Interviewer: Let's put both chains on the page, starting with the target, guanyl-specific ribonuclease Sa, a bacterial enzyme that cuts RNA after guanine.
Target sequence: MRGDDRRGDAYPAFLPREAHDVLRRIAAGGPFDHRQDGSTFQNRENRLPKQPRGYYREYTVETPGSDDRGARRIVTGGDPPREYFYSDDHYRSFRRFDLAEGASR
And the binder is a nanobody.
Starting design: QVQLQESGGGLVQAGSSLRLACAATGSNFRILSSGWYRQAPGKQRGMVAIIYLSGRTNYADSVKGRFTISRDNAKNTVYLQMNSLKPEDTATYYCHAQTEETRGGLYLFLSYWGQGTQVTVSS

Folding the sequences together gives this model.
């Protein structure tokens, strides 16, 4: 029997729900809530693989109840994005994840 | 499930124009972005032009001023108008779309590719 529940959530369990909205906005080209969203992530501490300037972009993931941007971020790589990374500690560590790919005909 | 169908490729002389079309069909989807990539033999597939749901566009430097991307939301179709074609534009052109799909109360973000259409520009 096909089990849609096994594939019903395209997002890794570690992503907070607020990250889902950000991913949709990234795919739609905006709009974003913070002026820093979509800007270059410099990767100065080389915690991600070295890439040309402009390859990485950063986006804020809202922290419920916070008055500021908080520490949650998505970083994308490539234009359009081909790589996705999530940080909940203001870029000190990252978890790489992928988005589902639809059938190609 | 979404299907992408390209059309409009062909063999033309340098300086000519072509218009590519890519129609998306399916149910319960919304296109968040769509556009065109191209791949010449021995090269990696590269972005040509993208149009986002927001209306923003992005073009490869090599096609700026010559190519224009546009869309018809009622038909879920994206177009690439290619003017002043050069031999260097010769490639297989692939349509790409990123969608938001709703199924059983769940949201899926999916990426689709067309089969490709050949554009050949002779000198």
């Amino acid at each position: 029997m096909r089990g849609d529940d096994r594939r019903g959530d395209a997002y890794p369990a570690f992503l907070p729900r607020e990250a889902h909205d950000v991913l949709r906005r990234i795919a739609a080209g905006g709009p974003f809530d913070h002026r820093q969203d979509g800007s270059t992530f410099q990767n100065r501490e080389n915690r991600l693989p070295k890439q040309p300037r402009g390859y990485y972009r950063e986006y804020t993931v809202e922290t419920p109840g916070s008055d500021d941007r908080g520490a949650r971020r998505i970083v994308t790589g490539g234009d359009p994005p081909r790589e996705y990374f999530y940080s909940d500690d203001h870029y000190r560590s990252f978890r790489r994840f992928d988005l589902a790919e639809g059938a190609s005909r | 499930q979404v299907q992408l169908q390209e059309s409009g490729g062909g063999l033309v002389q340098a300086g000519s124009s072509l218009r590519l079309a890519c129609a998306a069909t399916g149910s319960n989807f919304r296109i968040l972005s769509s556009g065109w990539y191209r791949q010449a033999p021995g090269k990696q597939r590269g972005m040509v032009a993208i149009i986002y749901l927001s209306g923003r566009t992005n073009y490869a430097d090599s096609v700026k001023g010559r190519f224009t991307i546009s869309r018809d939301n009622a038909k879920n179709t994206v177009y690439l108008q290619m003017n002043s074609l050069k031999p260097e534009d010769t490639a297989t052109y692939y349509c790409h779309a990123q969608t938001e799909e709703t199924r059983g109360g769940l949201y899926l973000f999916l990426s689709y590719w067309g089969q490709g259409t050949q554009v050949t520009v002779s000198s």
Where does one sit on the other?

Designer: Residues are numbered sequentially along each chain. The target's site combines a helix stretch, Leu23 to Ala28, with Gly8 and loops around Tyr11, Asp79 to Pro81, and Leu99 to Ser104. In the starting pose, the binder's CDR2 residues Leu53 and Ser54 pair backbone to backbone with target Ala28, Asn58 bonds to target Asp79, and CDR3 covers the rest, with Glu100 in a salt bridge to target Arg24. Both the structures and the effects on binding come from a prediction model; nothing here was measured in a laboratory.

Interviewer: Start in CDR3, then. What do Leu108Phe and Tyr112Leu do together?

Designer: Leu108Phe with Tyr112Leu leaves computed binding about level, so the starting design remains the running best. Leu108 rests on target Gly8 and Ala10; Phe108 turns to target Arg6 and Arg7 instead. Tyr112 touches target Gly102 and Ala103, while Leu112 keeps only Gly102. Ser33 gains a bond to the backbone of target Ala27, so small gains and losses may offset each other.

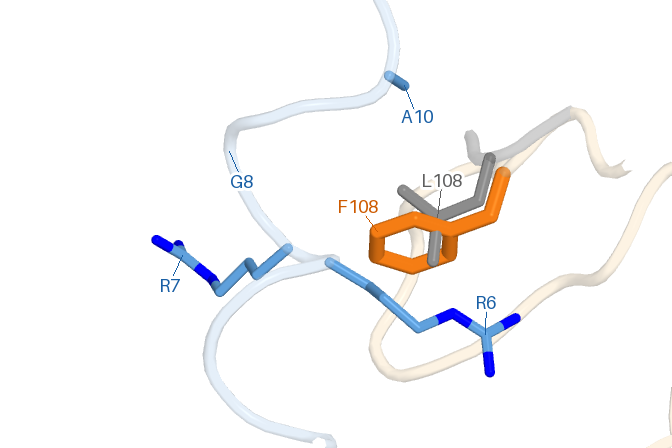
Leu108Phe, with the old side chain gray, the new one orange, and target residues Arg6, Arg7, Gly8 and Ala10 blue. The close-ups each come from a single predicted structure, whose polar contacts are dashed; a bond that most other predictions lack is treated as absent in the text.

Interviewer: Next door in CDR3, what about Leu110Pro plus Ser111Asp?

Designer: Leu110Pro with Ser111Asp comes out behind in the prediction, and the starting design stays in place. Leu110 lies against target Ala100, Glu101 and Gly102, and Ser111 pairs with Gly102 through its backbone. The model finds no dependable pose for the variant. One likely problem is that Asp111 brings negative charge near target Glu101, but the pair doesn't show which change matters more.

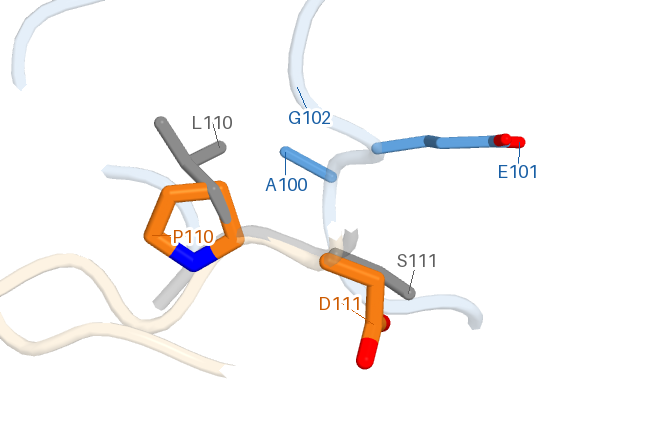
Leu110Pro and Ser111Asp, laid onto the earlier design's pose, near target Ala100, Glu101 and Gly102.

Interviewer: Now one change in each of two loops: Leu53Gly in CDR2 and Leu108Ser in CDR3?

Designer: For Leu53Gly with Leu108Ser the predicted effect is negative, and the running best is unchanged. Leu53 covers target Ala28 as well as pairing with its backbone, and Leu108 covers target Gly8 and Ala10. With both changed, the pose is no longer reliable. Both changes remove nonpolar bulk, which probably weakens the packing.

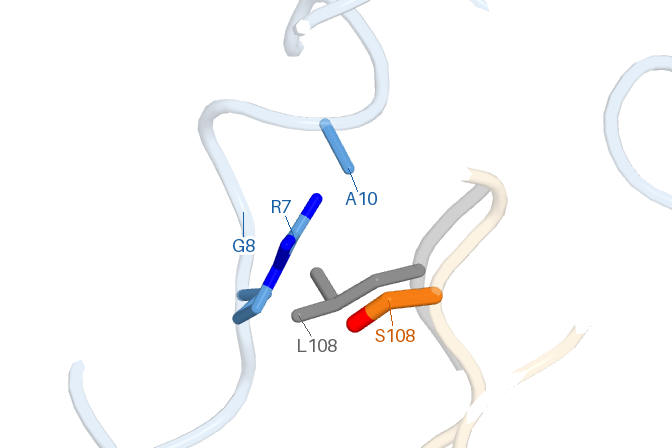
Leu108Ser beside target Arg7, Gly8 and Ala10.

Interviewer: And Tyr107Arg with Phe109Leu, both in CDR3?

Designer: Tyr107Arg with Phe109Leu sends computed binding up by a large margin, and this variant becomes the running best. Phe109 contacts target Tyr11, Leu23 and Arg24; the smaller Leu109 settles on target Leu23, Ala27 and Leu99, a greasier set of neighbors that may suit it. Tyr107 has only a glancing contact with target Gly8, while Arg107 lies near target Arg24, a like charge that should not help by itself. The contacts don't fully explain so large a gain, nor do they divide the credit.

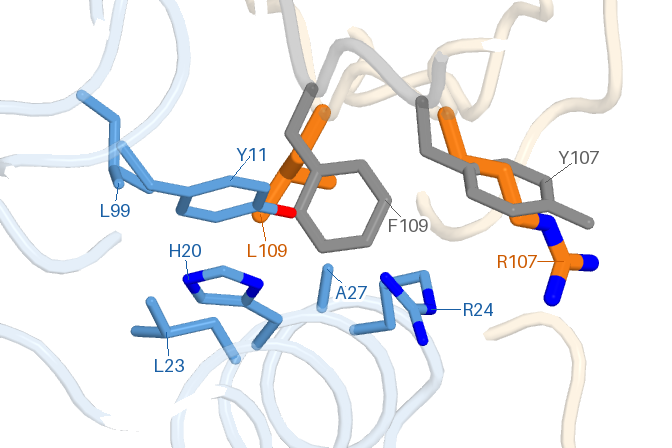
Phe109Leu and Tyr107Arg near target Tyr11, His20, Leu23, Arg24, Ala27 and Leu99.

Interviewer: On that new background, what happens with Leu32Pro in CDR1 and Ser111Ala in CDR3?

Designer: Leu32Pro with Ser111Ala is computed to be strongly unfavorable, so it is not carried forward. Pro32 still touches target Ala27 and Ala28, and Ala111 still pairs through its backbone with target Gly102, adding Ala100. The losses are elsewhere: Gln98 leaves target Ala27, and Glu100 drops its salt bridge with target Arg24. Proline's rigidity may disturb the neighboring loops, though the pair leaves that unproven.

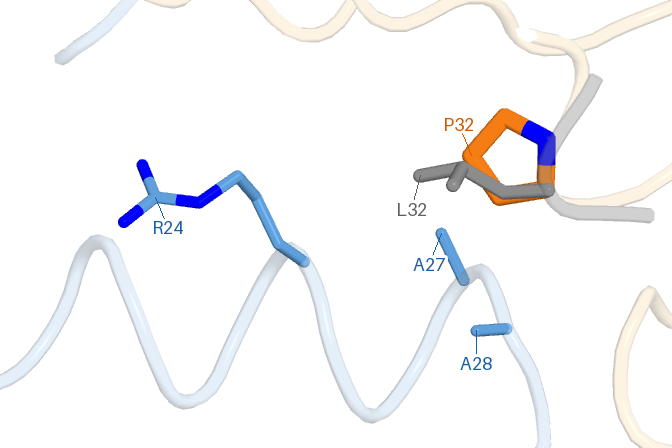
Leu32Pro beside target Arg24, Ala27 and Ala28.

Interviewer: Leu53Arg in CDR2, together with Leu109Tyr in CDR3?

Designer: Leu53Arg with Leu109Tyr falls far behind in the prediction, and the running best holds. Leu53 sits on target Ala28, and Leu109 on target Leu23, Ala27 and Leu99. The model can't place the variant with any certainty. Both changes put larger, more polar side chains where leucine meets nonpolar surface, a plausible reason for the drop, but their shares can't be separated.

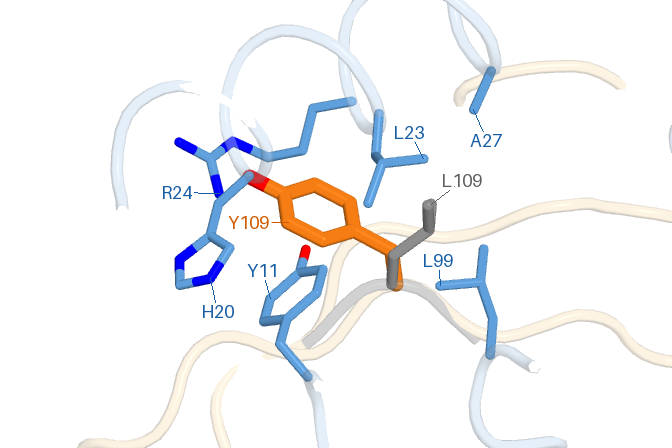
Leu109Tyr, laid onto the earlier design's pose, near target Tyr11, His20, Leu23, Arg24, Ala27 and Leu99.

Interviewer: Does the pair Leu110Pro and Ser111Asp behave differently now that Arg107 and Leu109 are in place?

Designer: Leu110Pro with Ser111Asp sends computed binding sharply down here, and the running best stays. Leu110 now covers target Ala100 and Gly102, and Ser111 keeps its backbone bond to Gly102. Again the variant has no trustworthy pose. Losing leucine's bulk while adding a negative charge near target Glu101 fits both results, without saying which counts for more.

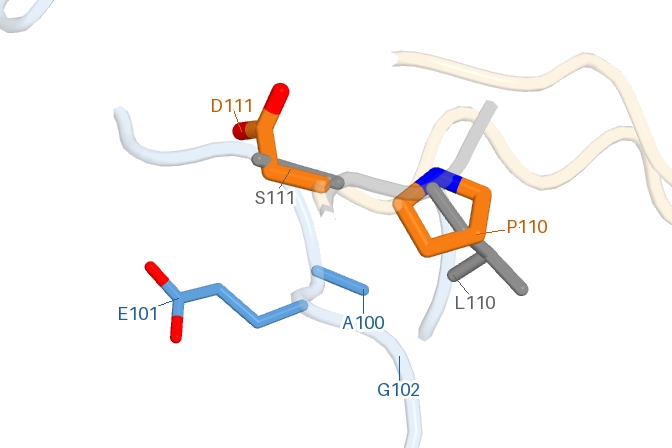
Leu110Pro and Ser111Asp on the improved background, laid onto the earlier pose, near target Ala100, Glu101 and Gly102.

Interviewer: What about Leu32Tyr in CDR1 with Ser54Val in CDR2?

Designer: Leu32Tyr with Ser54Val is predicted to be roughly neutral, so the running best doesn't move. Tyr32 keeps target Ala27 and Ala28 and adds Arg24. Val54 keeps the backbone pairing with target Ala28 but gives up the side-chain bond to the backbone of Gly29, gaining contact with Ala28 and Gly30. Glu100 also loses its packing on target Arg24. Extra nonpolar contact may be paying for the lost polar bond.

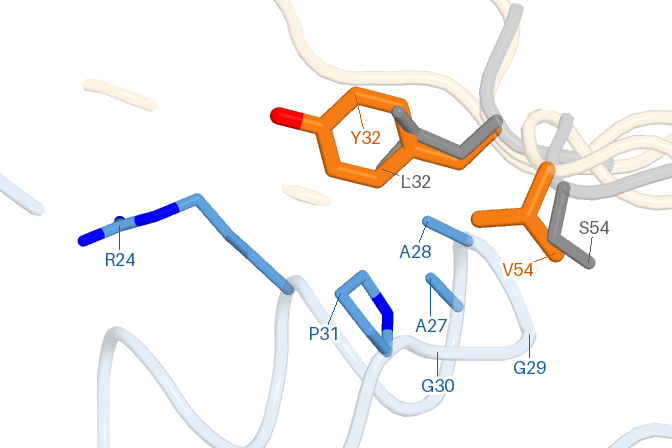
Ser54Val and Leu32Tyr beside target Arg24, Ala27, Ala28, Gly29, Gly30 and Pro31.

Interviewer: Take a single change in CDR3: Ser111Asn?

Designer: Ser111Asn comes out ahead in the prediction and becomes the running best. Ser111 has its backbone bond to target Gly102. Asn111 keeps that, pairs with Ala100 as well, and its side chain bonds to the backbone of Ala100 and rests on Glu101. Arg107 also gains backbone bonds to target Tyr11 and Arg24. The longer, uncharged polar side chain probably helps by reaching what serine cannot.

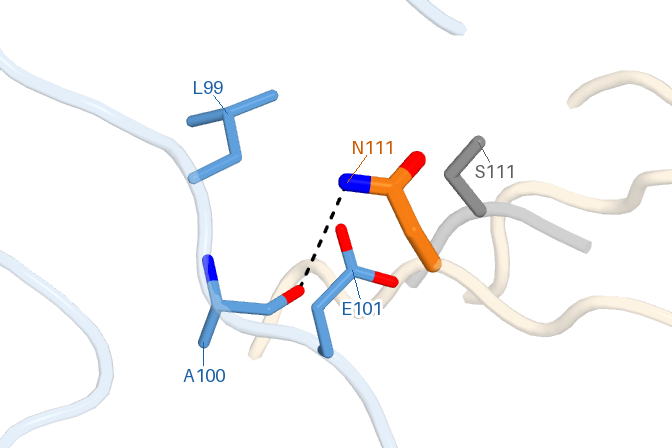
Ser111Asn beside target Leu99, Ala100 and Glu101.

Interviewer: Then how does Asn111Asp compare, at the same position and nearly the same size?

Designer: Asn111Asp lowers computed binding, so Asn111 stays. Asp111 retains the backbone bond to target Gly102 but loses both bonds to Ala100 and the contact with Glu101. The size barely changes while the charge does, so repulsion from target Glu101 is the likely reason.

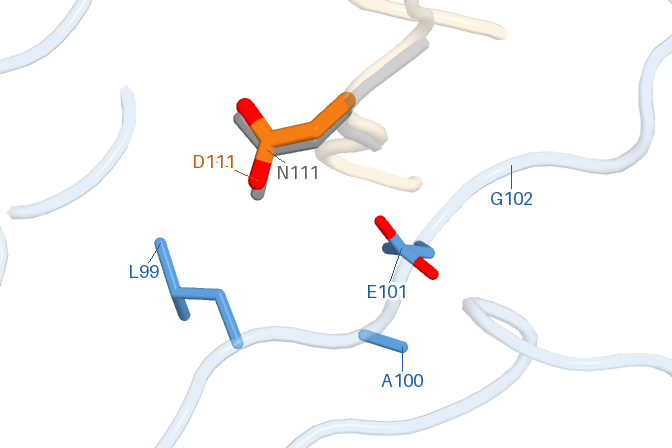
Asn111Asp beside target Leu99, Ala100, Glu101 and Gly102.

Interviewer: Leu108Phe appeared earlier with a partner. What does it do alone?

Designer: Leu108Phe by itself is computed to be unfavorable, and the running best keeps Leu108. Both side chains rest on target Ala10, so the direct contact explains little. What disappears is nearby: the backbone bonds from Arg107 and Leu109 to target Tyr11. The bulkier ring may be shifting the loop.

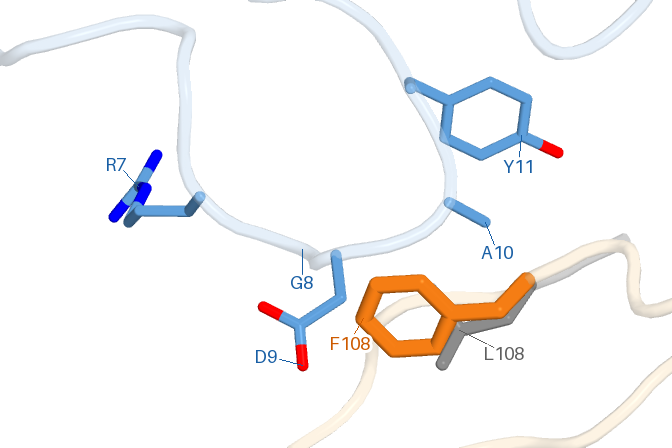
Leu108Phe beside target Arg7, Gly8, Asp9, Ala10 and Tyr11.

Interviewer: And Leu32Tyr in CDR1 combined with Asn111Asp in CDR3?

Designer: Leu32Tyr with Asn111Asp comes out far behind in the prediction, leaving the running best as it was. Leu32 packs against target Arg24, Ala27 and Ala28, and Asn111 holds Ala100, Glu101 and Gly102. The variant's pose is too uncertain to read. Asp111 is already unfavorable alone, again plausibly because of Glu101's charge, but why the pair fares so badly isn't clear.

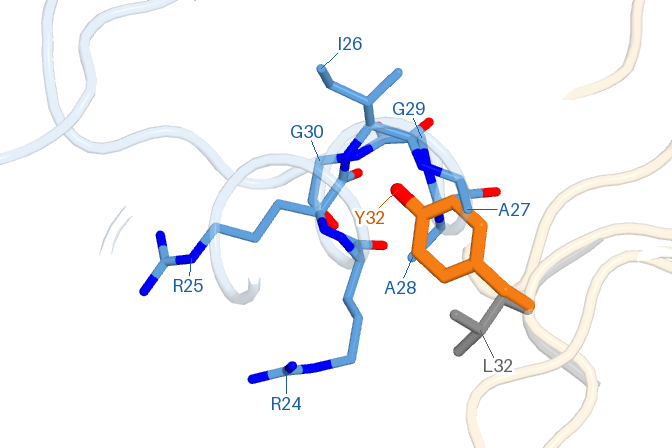
Leu32Tyr, laid onto the earlier design's pose, near target Arg24, Arg25, Ile26, Ala27, Ala28, Gly29 and Gly30.

Interviewer: Arg103Glu reverses a charge in CDR3, facing target arginines. How does that fare?

Designer: Arg103Glu has a strongly negative predicted effect, and Arg103 is kept. Arg103 packs on target Arg7, where simple charge reasoning would welcome a glutamate. The model nevertheless gives no firm pose for Glu103, and the contacts offer no explanation.

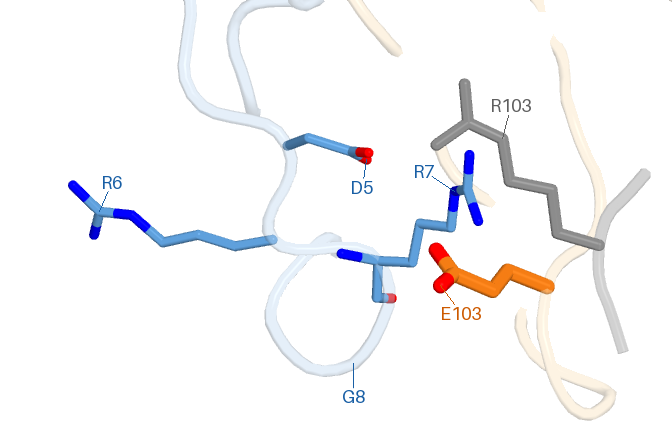
Arg103Glu, laid onto the earlier design's pose, near target Asp5, Arg6, Arg7 and Gly8.

Interviewer: Arg56Asn in CDR2 and Arg107Ile in CDR3?

Designer: With Arg56Asn and Arg107Ile, computed binding goes down a long way, and neither is carried forward. Arg56 has no steady partner, and Asn56 actually gains a bond to the backbone of target Gly29. Arg107 bonds through its backbone to target Tyr11 and Arg24 and packs on Arg24; Ile107 merely grazes Tyr11. Those losses point toward position 107, though the pair doesn't prove it.

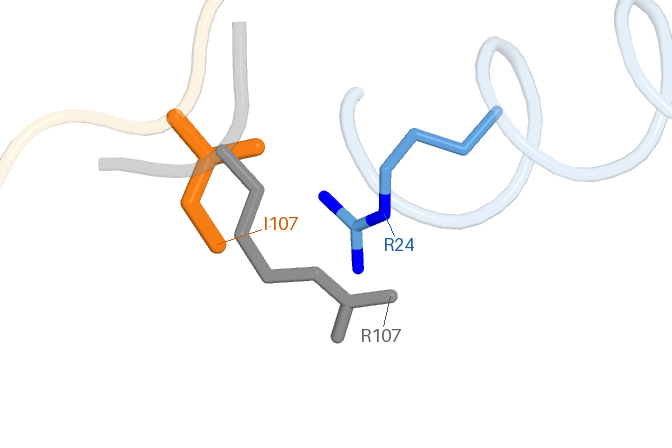
Arg107Ile beside target Arg24.

Interviewer: Tyr112Leu, this time without a partner?

Designer: Tyr112Leu alone comes out behind in the prediction, so Tyr112 remains. Tyrosine and leucine both pack on target Gly102. The visible loss is at Arg107, whose backbone bonds to target Tyr11 and Arg24 vanish. Leucine's smaller size may support the loop less well, but that is only a guess.

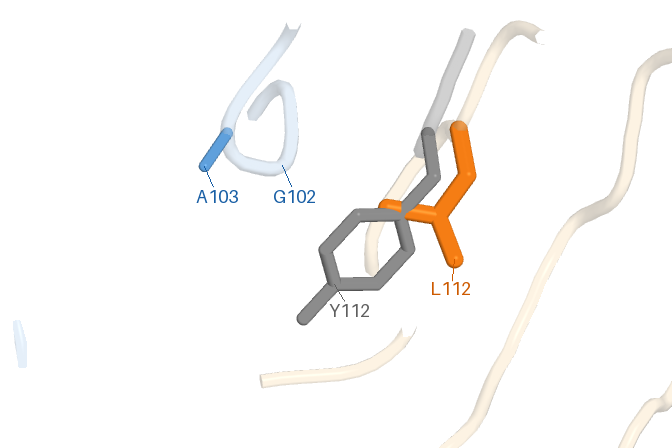
Tyr112Leu beside target Gly102 and Ala103.

Interviewer: And Ser33Asn in CDR1 with Asn111Tyr in CDR3?

Designer: Ser33Asn with Asn111Tyr is computed to be favorable, and the variant becomes the running best. Ser33 only brushes target Ala27, whereas Asn33 bonds to its backbone. Tyr111 gives up asparagine's side-chain bond to Ala100 but keeps the backbone pairing with Ala100 and Gly102, and spreads over Leu99, Ala100 and Glu101. Arg56 also forms a salt bridge with target Asp79. Tyrosine's larger surface may outweigh the lost bond, though the two changes share the credit.

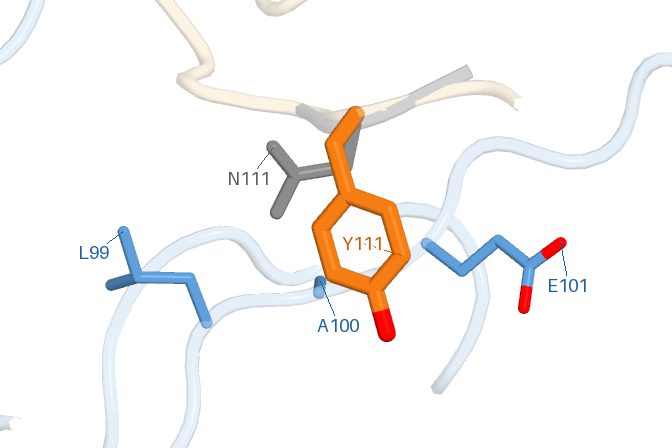
Asn111Tyr beside target Leu99, Ala100 and Glu101.

Interviewer: So which design finishes as the overall best?

Designer: That last variant, which is predicted to bind far better than the start. It carries Ser33Asn, Tyr107Arg, Phe109Leu and, by way of asparagine, Ser111Tyr.
Final design: QVQLQESGGGLVQAGSSLRLACAATGSNFRILNSGWYRQAPGKQRGMVAIIYLSGRTNYADSVKGRFTISRDNAKNTVYLQMNSLKPEDTATYYCHAQTEETRGGLRLLLYYWGQGTQVTVSS

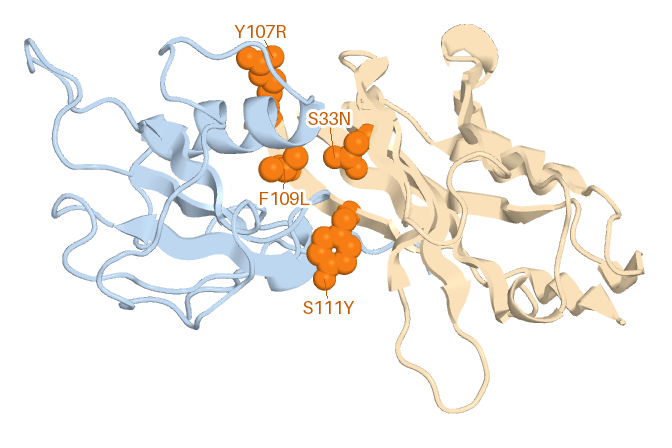
The whole final complex, with the target pale blue, the binder pale orange, and the side chains that differ from the start as orange spheres.

Interviewer: What does this target want from a binder?

Designer: The predictions favor nonpolar side chains over the target's helix and its small loop residues. Leucine is the favored choice at 109, against target Leu23 and Leu99, and at 53, 108 and 110 no replacement improves the prediction, though most were tried in pairs. Position 32 seems to tolerate tyrosine in one pairing; proline there appears only in a poor one.

Position 111 is the clearest lesson. Asparagine beats serine on its own, tyrosine does well alongside Asn33, and aspartate is unfavorable, probably because target Glu101 is close. An uncharged side chain with reach looks best.

Polar partners matter at the edges: Glu100 for target Arg24, Asn58 and Arg56 for Asp79, and Asn33 for the backbone of Ala27. The predictions also favor keeping Arg103, Arg107 and Tyr112, even where the contacts don't fully say why. What they warn against is negative charge at 111 or 103, and proline at 110 paired with aspartate at 111.